Designing a minibinder against a bacterial TerD family protein

The target, a bacterial TerD family protein: MARFQIEKGERFALDKSEGLEKVQIDLNWKSGADLDASAFLVGADGMIMDDADFVFYNSNRRANPETGEVEPFNKAVHGNKVHWRTATVPVSADGSVLGSPDDLGDDEEGDEAGETMHVDLSKVSPKVQEIIFCVTIYHGDKDGVTFGAVREPSITISNEETGEELCKYNLKENFSTETAVEAAKLVCNDEGEWEFEAVGEGHDGGMQTLIDIYA

The starting binder, 93 residues long: SEEELEEERKRFKKEIIERLKRTLEKMDPEEDPEGYEIVKDLLERLEKAEPEEANEVILDVLGETSYLALYKAIKKDPELAKMVLPVMWRFPR

Computed backbone of the complex, before any changes:
Amino acid sequence: MARFQIEKGERFALDKSEGLEKVQIDLNWKSGADLDASAFLVGADGMIMDDADFVFYNSNRRANPETGEVEPFNKAVHGNKVHWRTATVPVSADGSVLGSPDDLGDDEEGDEAGETMHVDLSKVSPKVQEIIFCVTIYHGDKDGVTFGAVREPSITISNEETGEELCKYNLKENFSTETAVEAAKLVCNDEGEWEFEAVGEGHDGGMQTLIDIYA
Amino acid sequence: SEEELEEERKRFKKEIIERLKRTLEKMDPEEDPEGYEIVKDLLERLEKAEPEEANEVILDVLGETSYLALYKAIKKDPELAKMVLPVMWRFPR
Repeated sequence: MARFQIEKGERFALDKSEGLEKVQIDLNWKSGADLDASAFLVGADGMIMDDADFVFYNSNRRANPETGEVEPFNKAVHGNKVHWRTATVPVSADGSVLGSPDDLGDDEEGDEAGETMHVDLSKVSPKVQEIIFCVTIYHGDKDGVTFGAVREPSITISNEETGEELCKYNLKENFSTETAVEAAKLVCNDEGEWEFEAVGEGHDGGMQTLIDIYA
Repeated sequence: SEEELEEERKRFKKEIIERLKRTLEKMDPEEDPEGYEIVKDLLERLEKAEPEEANEVILDVLGETSYLALYKAIKKDPELAKMVLPVMWRFPR
């Protein structure tokens, strides 16, 4: 149960003194299009500092989804890179952000989809100022598919340890011409505490546009 | 048609190889040793690959190396960047 709904530009403070260290980020939508979630961990200059601070389904840095430990490709253990990538999840350079597995359902009766990311705030590098959560349409700019075909997009932040939904942002903005959306972000304030901000900013050009902004 | 796809793949491979060669000629391996080696490796592997294998080669190199280092090396040629970077997010999971 989400306690609060926030609107574009509003922030929700994460109370570190209550032992909140691990949060779950759920991005949900209704669409037949192939959408992907990603995250950028950026420093004071607004840029990533390592390749792995762009966390997306094809990230080179991978972790065991159960332990969170980095799992480098090992041919003797994994066989090939396809198996390795399906058995692992992307992970940020500092180990703080875990992406979801790339297991999209093909259920024709349900077009509801979602991706889950995990953030361990205790692991976030002190150089990281913001963690930006994005959704992009795979091949959207090439195929002419935009967020205009995406219904009920939302992003929810929950306490991962207790399961309590802390707040939710329903993206009401018109993204009829966009193929990438910055949904929300975690921002480290001047006191070193994390806040969840509803962003709701759209872009054309897909994932490459986001990379050009933050990399 | 299938013939049109094969011709597009041949043109893609030919053009990306030509642009990679120009990029490598302009690079100083002492100034950017990581980027230089990545571009060199990509070029060598593409020269050996069939046109239909080009995207897989690009993805392999992106997965084996720093995509940021490759991006910084190739973005000086915007057309080359447009050919290489979309491959990174096109392949199945």

All structures and binding outcomes here are computed predictions, with no experimental measurement behind them.

Much of the target site consists of loops. It offers nonpolar side chains (Ile48, Phe54, Phe56, Met207, Ile211, Ala215), acidic ones (Asp34, Asp36, Asp51, Asp102, Asp212), and hydrogen-bonding partners around Tyr57 and Tyr138. The binder meets it mainly through its fourth and fifth helices and its tail. Each variant alters the running best, initially the starting binder, and its substitutions are dropped unless they improve on it.

With serine in place of Ala81, predicted binding is unchanged. Both side chains, on the fifth helix, only graze target Gln208, so the added hydroxyl has little to do.

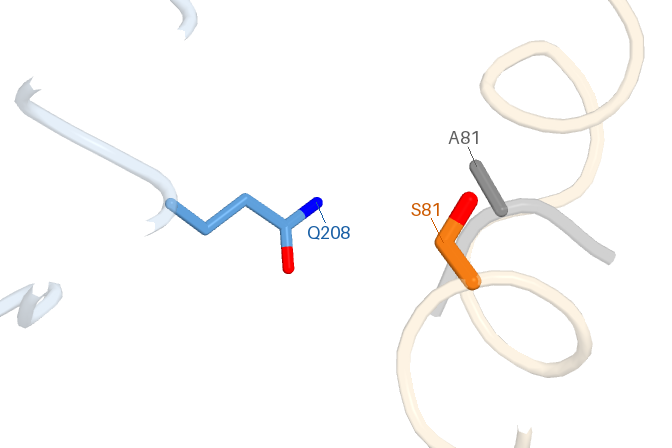
Serine (orange) in place of Ala81 (gray), with target Gln208 in blue. The close-ups each come from a single predicted structure, whose polar contacts are dashed; the text follows the consensus of the predictions, so the two can differ.

Glutamate in place of Leu68, together with asparagine in place of Arg93, is predicted to diminish binding greatly. Leu68, on the fourth helix, originally rests against target Ala215, while the terminal Arg93 forms salt bridges with target Asp34, Asp36 and Asp102. The variant cannot be placed reliably on the target, and neither substitution can be blamed alone.

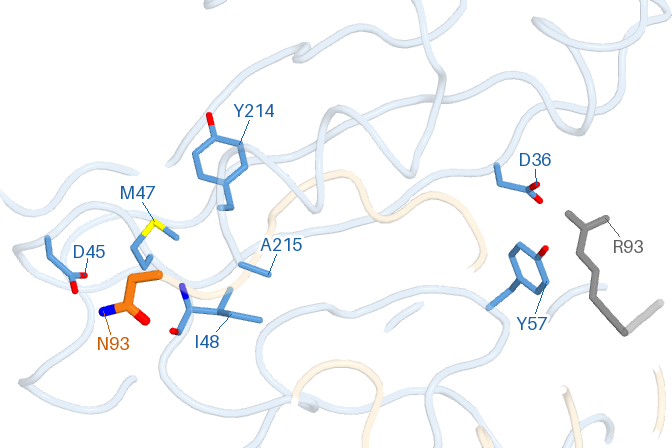
Asparagine in place of Arg93, overlaid on the earlier pose, with target Asp36 and Tyr57.

Asparagine in place of Arg90 makes predicted binding much stronger. At the end of the fifth helix, arginine lies against target Tyr138, whereas the shorter asparagine lies against target His139. The binder shifts, trading two backbone hydrogen bonds elsewhere for new contacts, including Leu68 against target Ile48 and Asp50. The gain may therefore reflect a better overall fit. This variant becomes the running best.

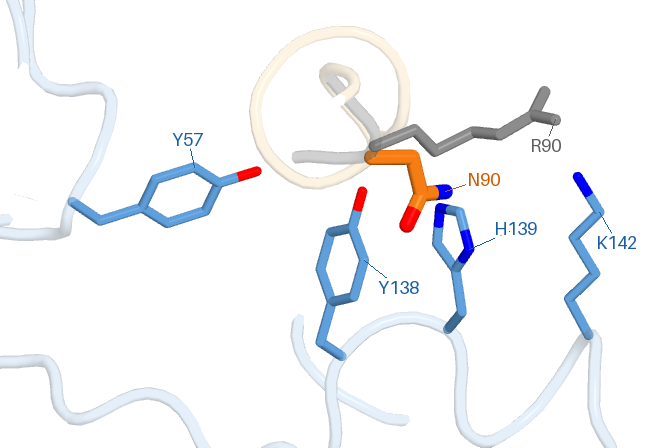
Asparagine in place of Arg90, with target Tyr138 and His139.

A variant with phenylalanine in place of Leu62 and asparagine in place of Arg93 underperforms badly in silico. Phe62, on the third helix, gains a backbone hydrogen bond to target Asn60. Neutral Asn93 exchanges three salt bridges for a hydrogen bond to target Asp102 and contact with target Arg85. The two effects cannot be separated.

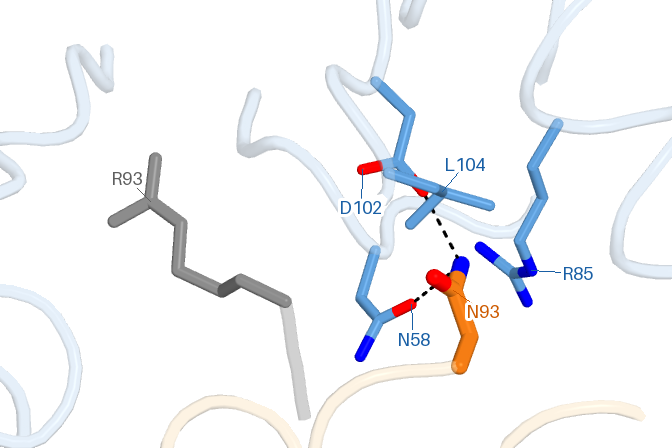
Asparagine in place of Arg93 near target Arg85 and Asp102, with the old binder overlaid on the new pose.

Serine in place of Gly63 reduces predicted binding. This third-helix position skims target Asn60 either way, and its other light contact moves from target Phe73 to Arg85. Such faint contacts do not explain the loss.

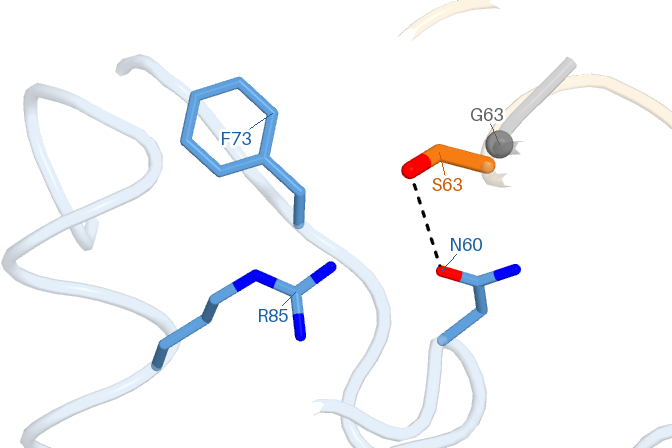
Serine in place of Gly63, with target Asn60, Phe73 and Arg85.

With serine in place of Asn90, predicted binding is far weaker. Packing against target His139 fades, and binder Leu68 loses its hold on target Ile48 and Asp50. Serine may be too short to support the arrangement that asparagine allows.

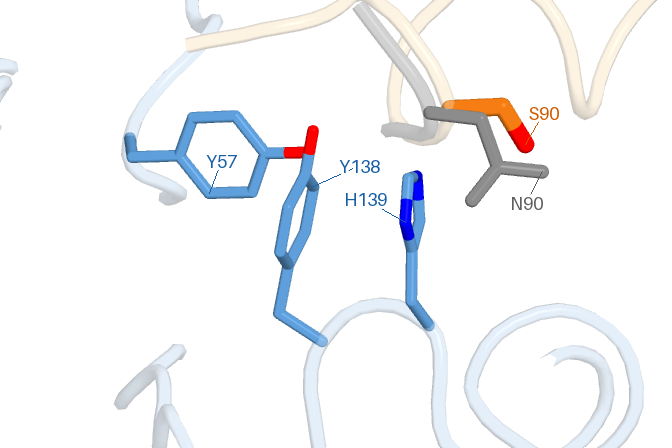
Serine in place of Asn90, with target Tyr57, Tyr138 and His139.

Methionine in place of Phe91 leaves predicted binding about the same. This tail residue keeps its backbone hydrogen bond to target Tyr138 but loses one to Tyr57, along with packing against target Asn58. An aromatic ring seems dispensable here.

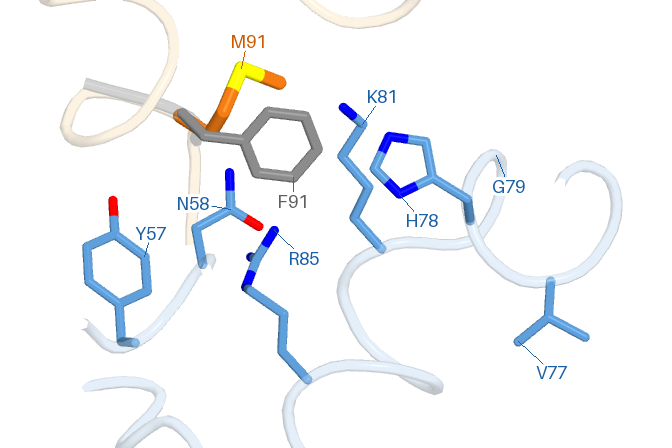
Methionine in place of Phe91, with target Tyr57, Asn58 and Arg85.

Alanine in place of Phe91 is predicted to diminish binding sharply. The local losses match methionine's, but now the binder shifts and its Tyr67 loses contact with target Asp51. In this version of the binder, bulk at position 91 may help maintain the pose.

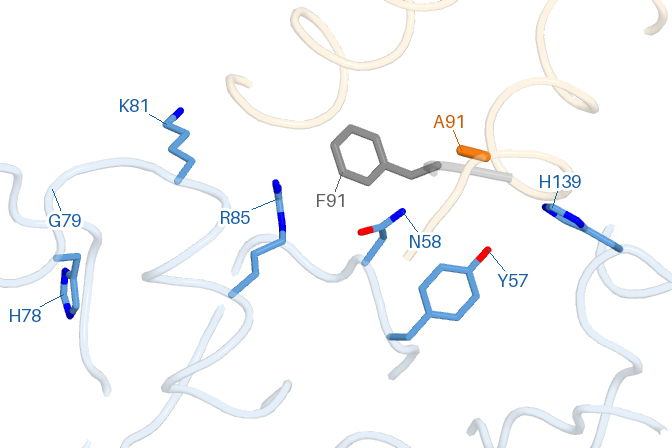
Alanine in place of Phe91, with target Tyr57, Asn58 and His139.

Tryptophan in place of Tyr67 is predicted to boost binding. On the fourth helix, tyrosine lies against target Asp51 and Phe54. Tryptophan keeps both contacts and a hydrogen bond to the Asp51 backbone, and also reaches target Ile48, Ile211 and Ala215. Its larger ring system probably buries more of this nonpolar patch. Trp67 joins Asn90 in the running best.

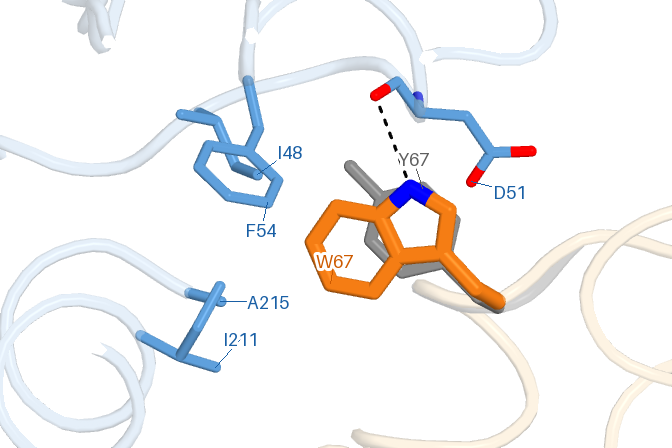
Tryptophan in place of Tyr67, with target Ile48, Asp51, Phe54, Ile211 and Ala215.

With threonine in place of Asn90 and tyrosine in place of Phe91, predicted binding holds steady. Threonine preserves the packing and backbone hydrogen bond with target His139, suggesting it can stand in for asparagine. Tyr91 loses the backbone bonds to target Tyr57 and Tyr138, while binder Lys75 gains a hydrogen bond to target Ala215, so opposing effects may cancel.

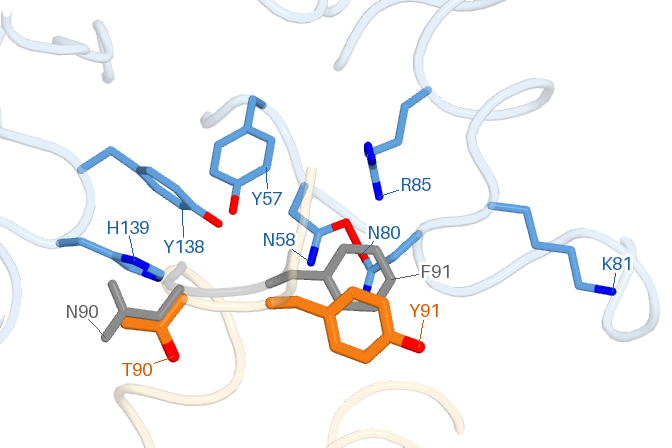
Threonine in place of Asn90 and tyrosine in place of Phe91, with target Tyr57, Tyr138 and His139.

Asparagine in place of binder Asp60 has no clear effect on predicted binding. Neither side chain at this third-helix position contacts the target consistently, which probably explains why the charge matters little.

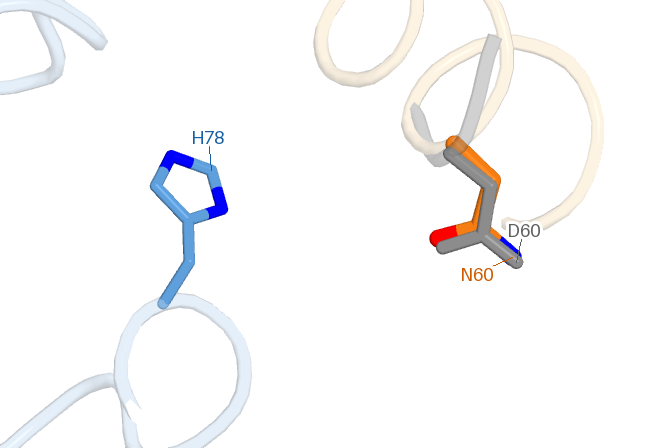
Asparagine in place of binder Asp60, with target His78.

Serine in place of Ala81, now alongside Asn90 and Trp67, leaves predicted binding unchanged. This time a glancing contact with target Gln208 becomes a hydrogen bond. Such bonds often yield little because they replace bonds to water.

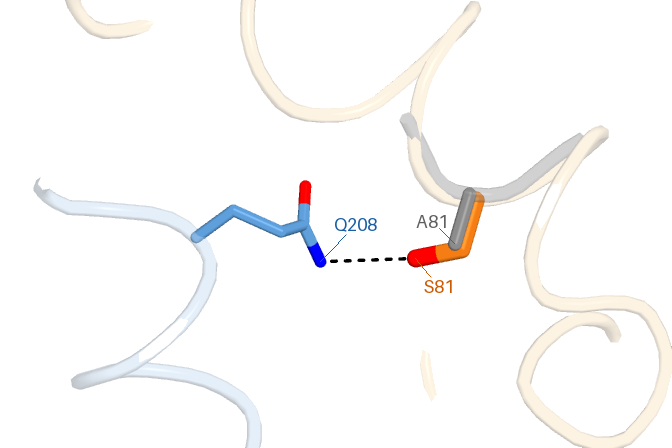
Serine in place of Ala81, beside target Gln208.

Proline in place of Trp89 greatly reduces predicted binding. From the fifth helix, tryptophan nestles among target Phe56, Met207, Gln208 and Ile211 and makes a backbone hydrogen bond to target Tyr57. Proline merely brushes Tyr57. Lost packing is a likely cause, though proline, lacking a backbone NH, may also distort the helix.

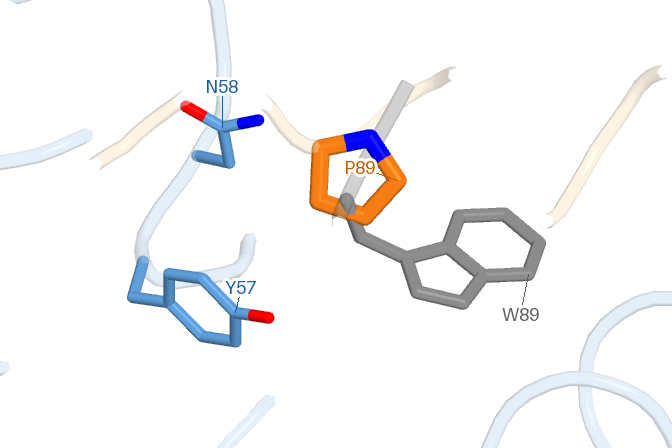
Proline in place of Trp89 near target Tyr57 and Asn58, with the old binder overlaid on the new pose.

With histidine in place of Trp67, the design underperforms by a wide margin in silico. Histidine settles against target Phe56, giving up all of tryptophan's packing partners, and binder Leu68 loses contacts with target Asp50 and Asp51. The smaller, more polar ring appears poorly suited to the nonpolar patch.

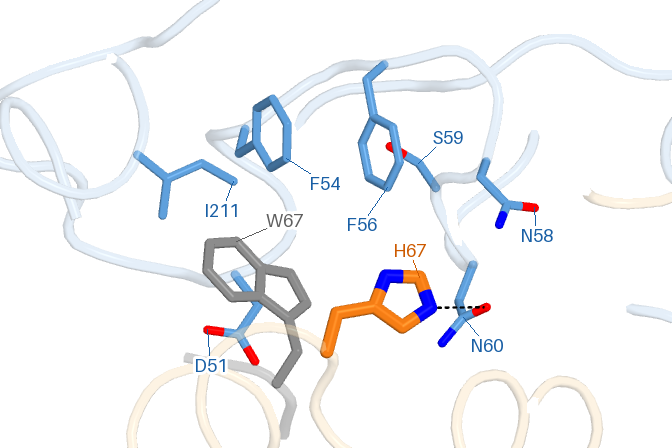
Histidine in place of Trp67, with target Asp51, Phe54, Phe56 and Ile211.

Aspartate in place of Glu64 gives similar predicted binding. On the third helix, simple contact with target Lys75 becomes a salt bridge. Both side chains carry the same charge, so the attraction may change little.

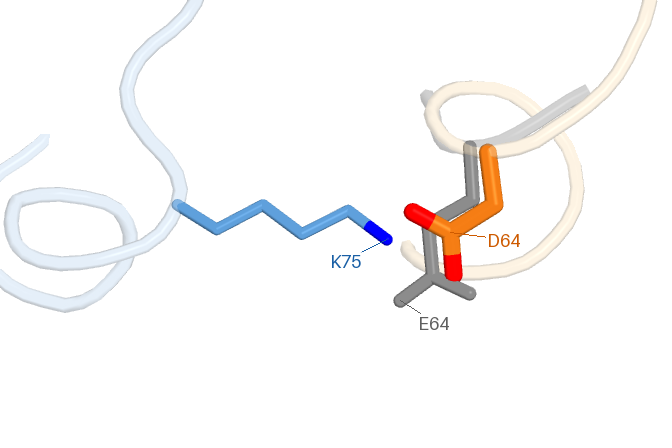
Aspartate in place of Glu64, with target Lys75.

With glutamate in place of Arg93, predicted binding is essentially unchanged. Reversing the charge removes the salt bridges to target Asp34, Asp36 and Asp102 and leaves only light contacts. The bridges seem dispensable in this binder, which cautions against blaming their loss for the two earlier results involving Asn93.

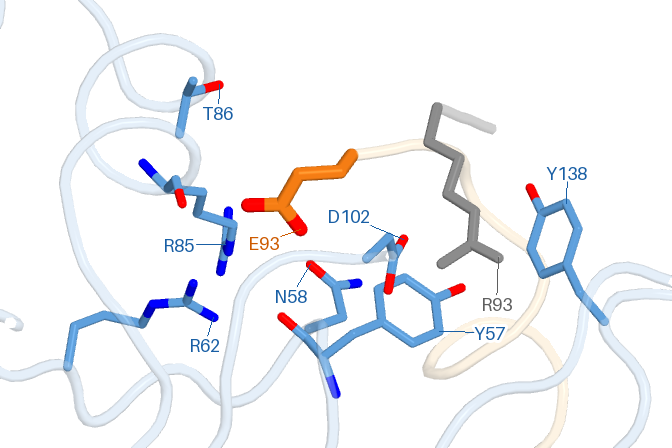
Glutamate in place of Arg93, with target Asn58, Arg85 and Asp102.

Serine in place of Ala81, combined with alanine in place of Phe91, improves predicted binding. Ser81 gains the hydrogen bond to target Gln208. Ala91 gives up packing against target Arg85 but keeps its backbone bonds to target Tyr57 and Tyr138. Serine alone is neutral, and alanine is strongly unfavorable in the Tyr67 binder, so context evidently matters. Perhaps Trp67 or Ser81 now steadies the pose, although the contacts do not explain the gain. Both substitutions enter the running best.

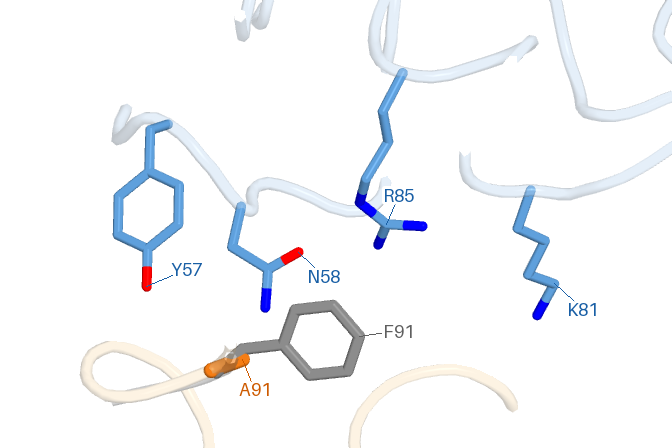
Alanine in place of Phe91, with target Tyr57, Asn58 and Arg85.

Arginine in place of binder Lys75 makes no real difference to predicted binding. Lysine, on the fourth helix, hardly reaches target Ala215, while arginine hydrogen-bonds to its backbone, apparently for little net benefit. Lysine stays.

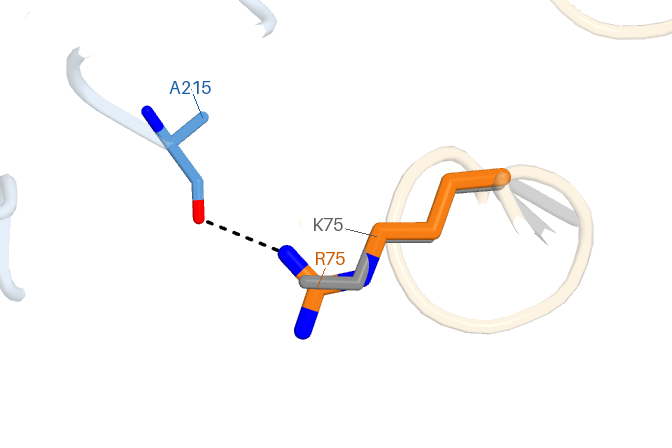
Arginine in place of binder Lys75, with target Ala215.

The best design overall carries Trp67, Ser81, Asn90 and Ala91, and far outperforms the starting binder in silico: SEEELEEERKRFKKEIIERLKRTLEKMDPEEDPEGYEIVKDLLERLEKAEPEEANEVILDVLGETSWLALYKAIKKDPELSKMVLPVMWNAPR

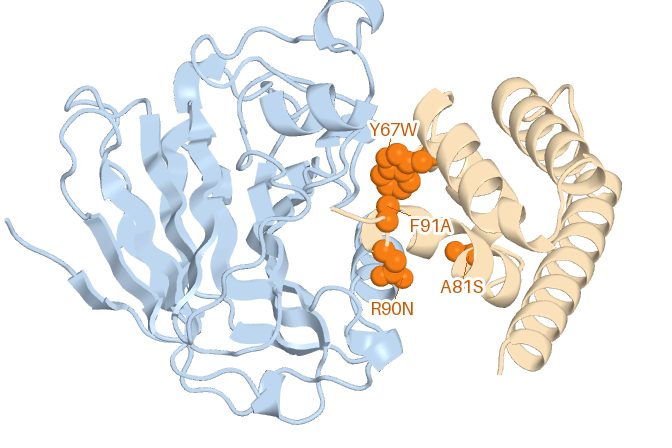
The final complex, with the target pale blue, the binder pale orange and side chains that differ from the start as orange spheres.

For this target, the predictions favor two large aromatic anchors on the binder. Trp67 covers target Ile48, Phe54 and Ile211, while Trp89 covers target Phe56, Met207 and Ile211. Binder Leu68, Tyr71 and Met88 extend this packing in the modelled complex, though none is varied alone. Position 90 does best with a compact side chain that still packs against target His139, meaning asparagine or probably threonine.

The binder's tail makes backbone hydrogen bonds to target Tyr57 and Tyr138, but alanine at position 91 is favored only in the variant that also has Trp67 and Ser81. The predictions argue against histidine at 67, proline at 89, arginine or serine at 90, and serine at 63. A single added hydrogen bond or salt bridge at 64, 75 or 81 does little for predicted binding, so nonpolar packing and a pose that preserves it deserve attention first.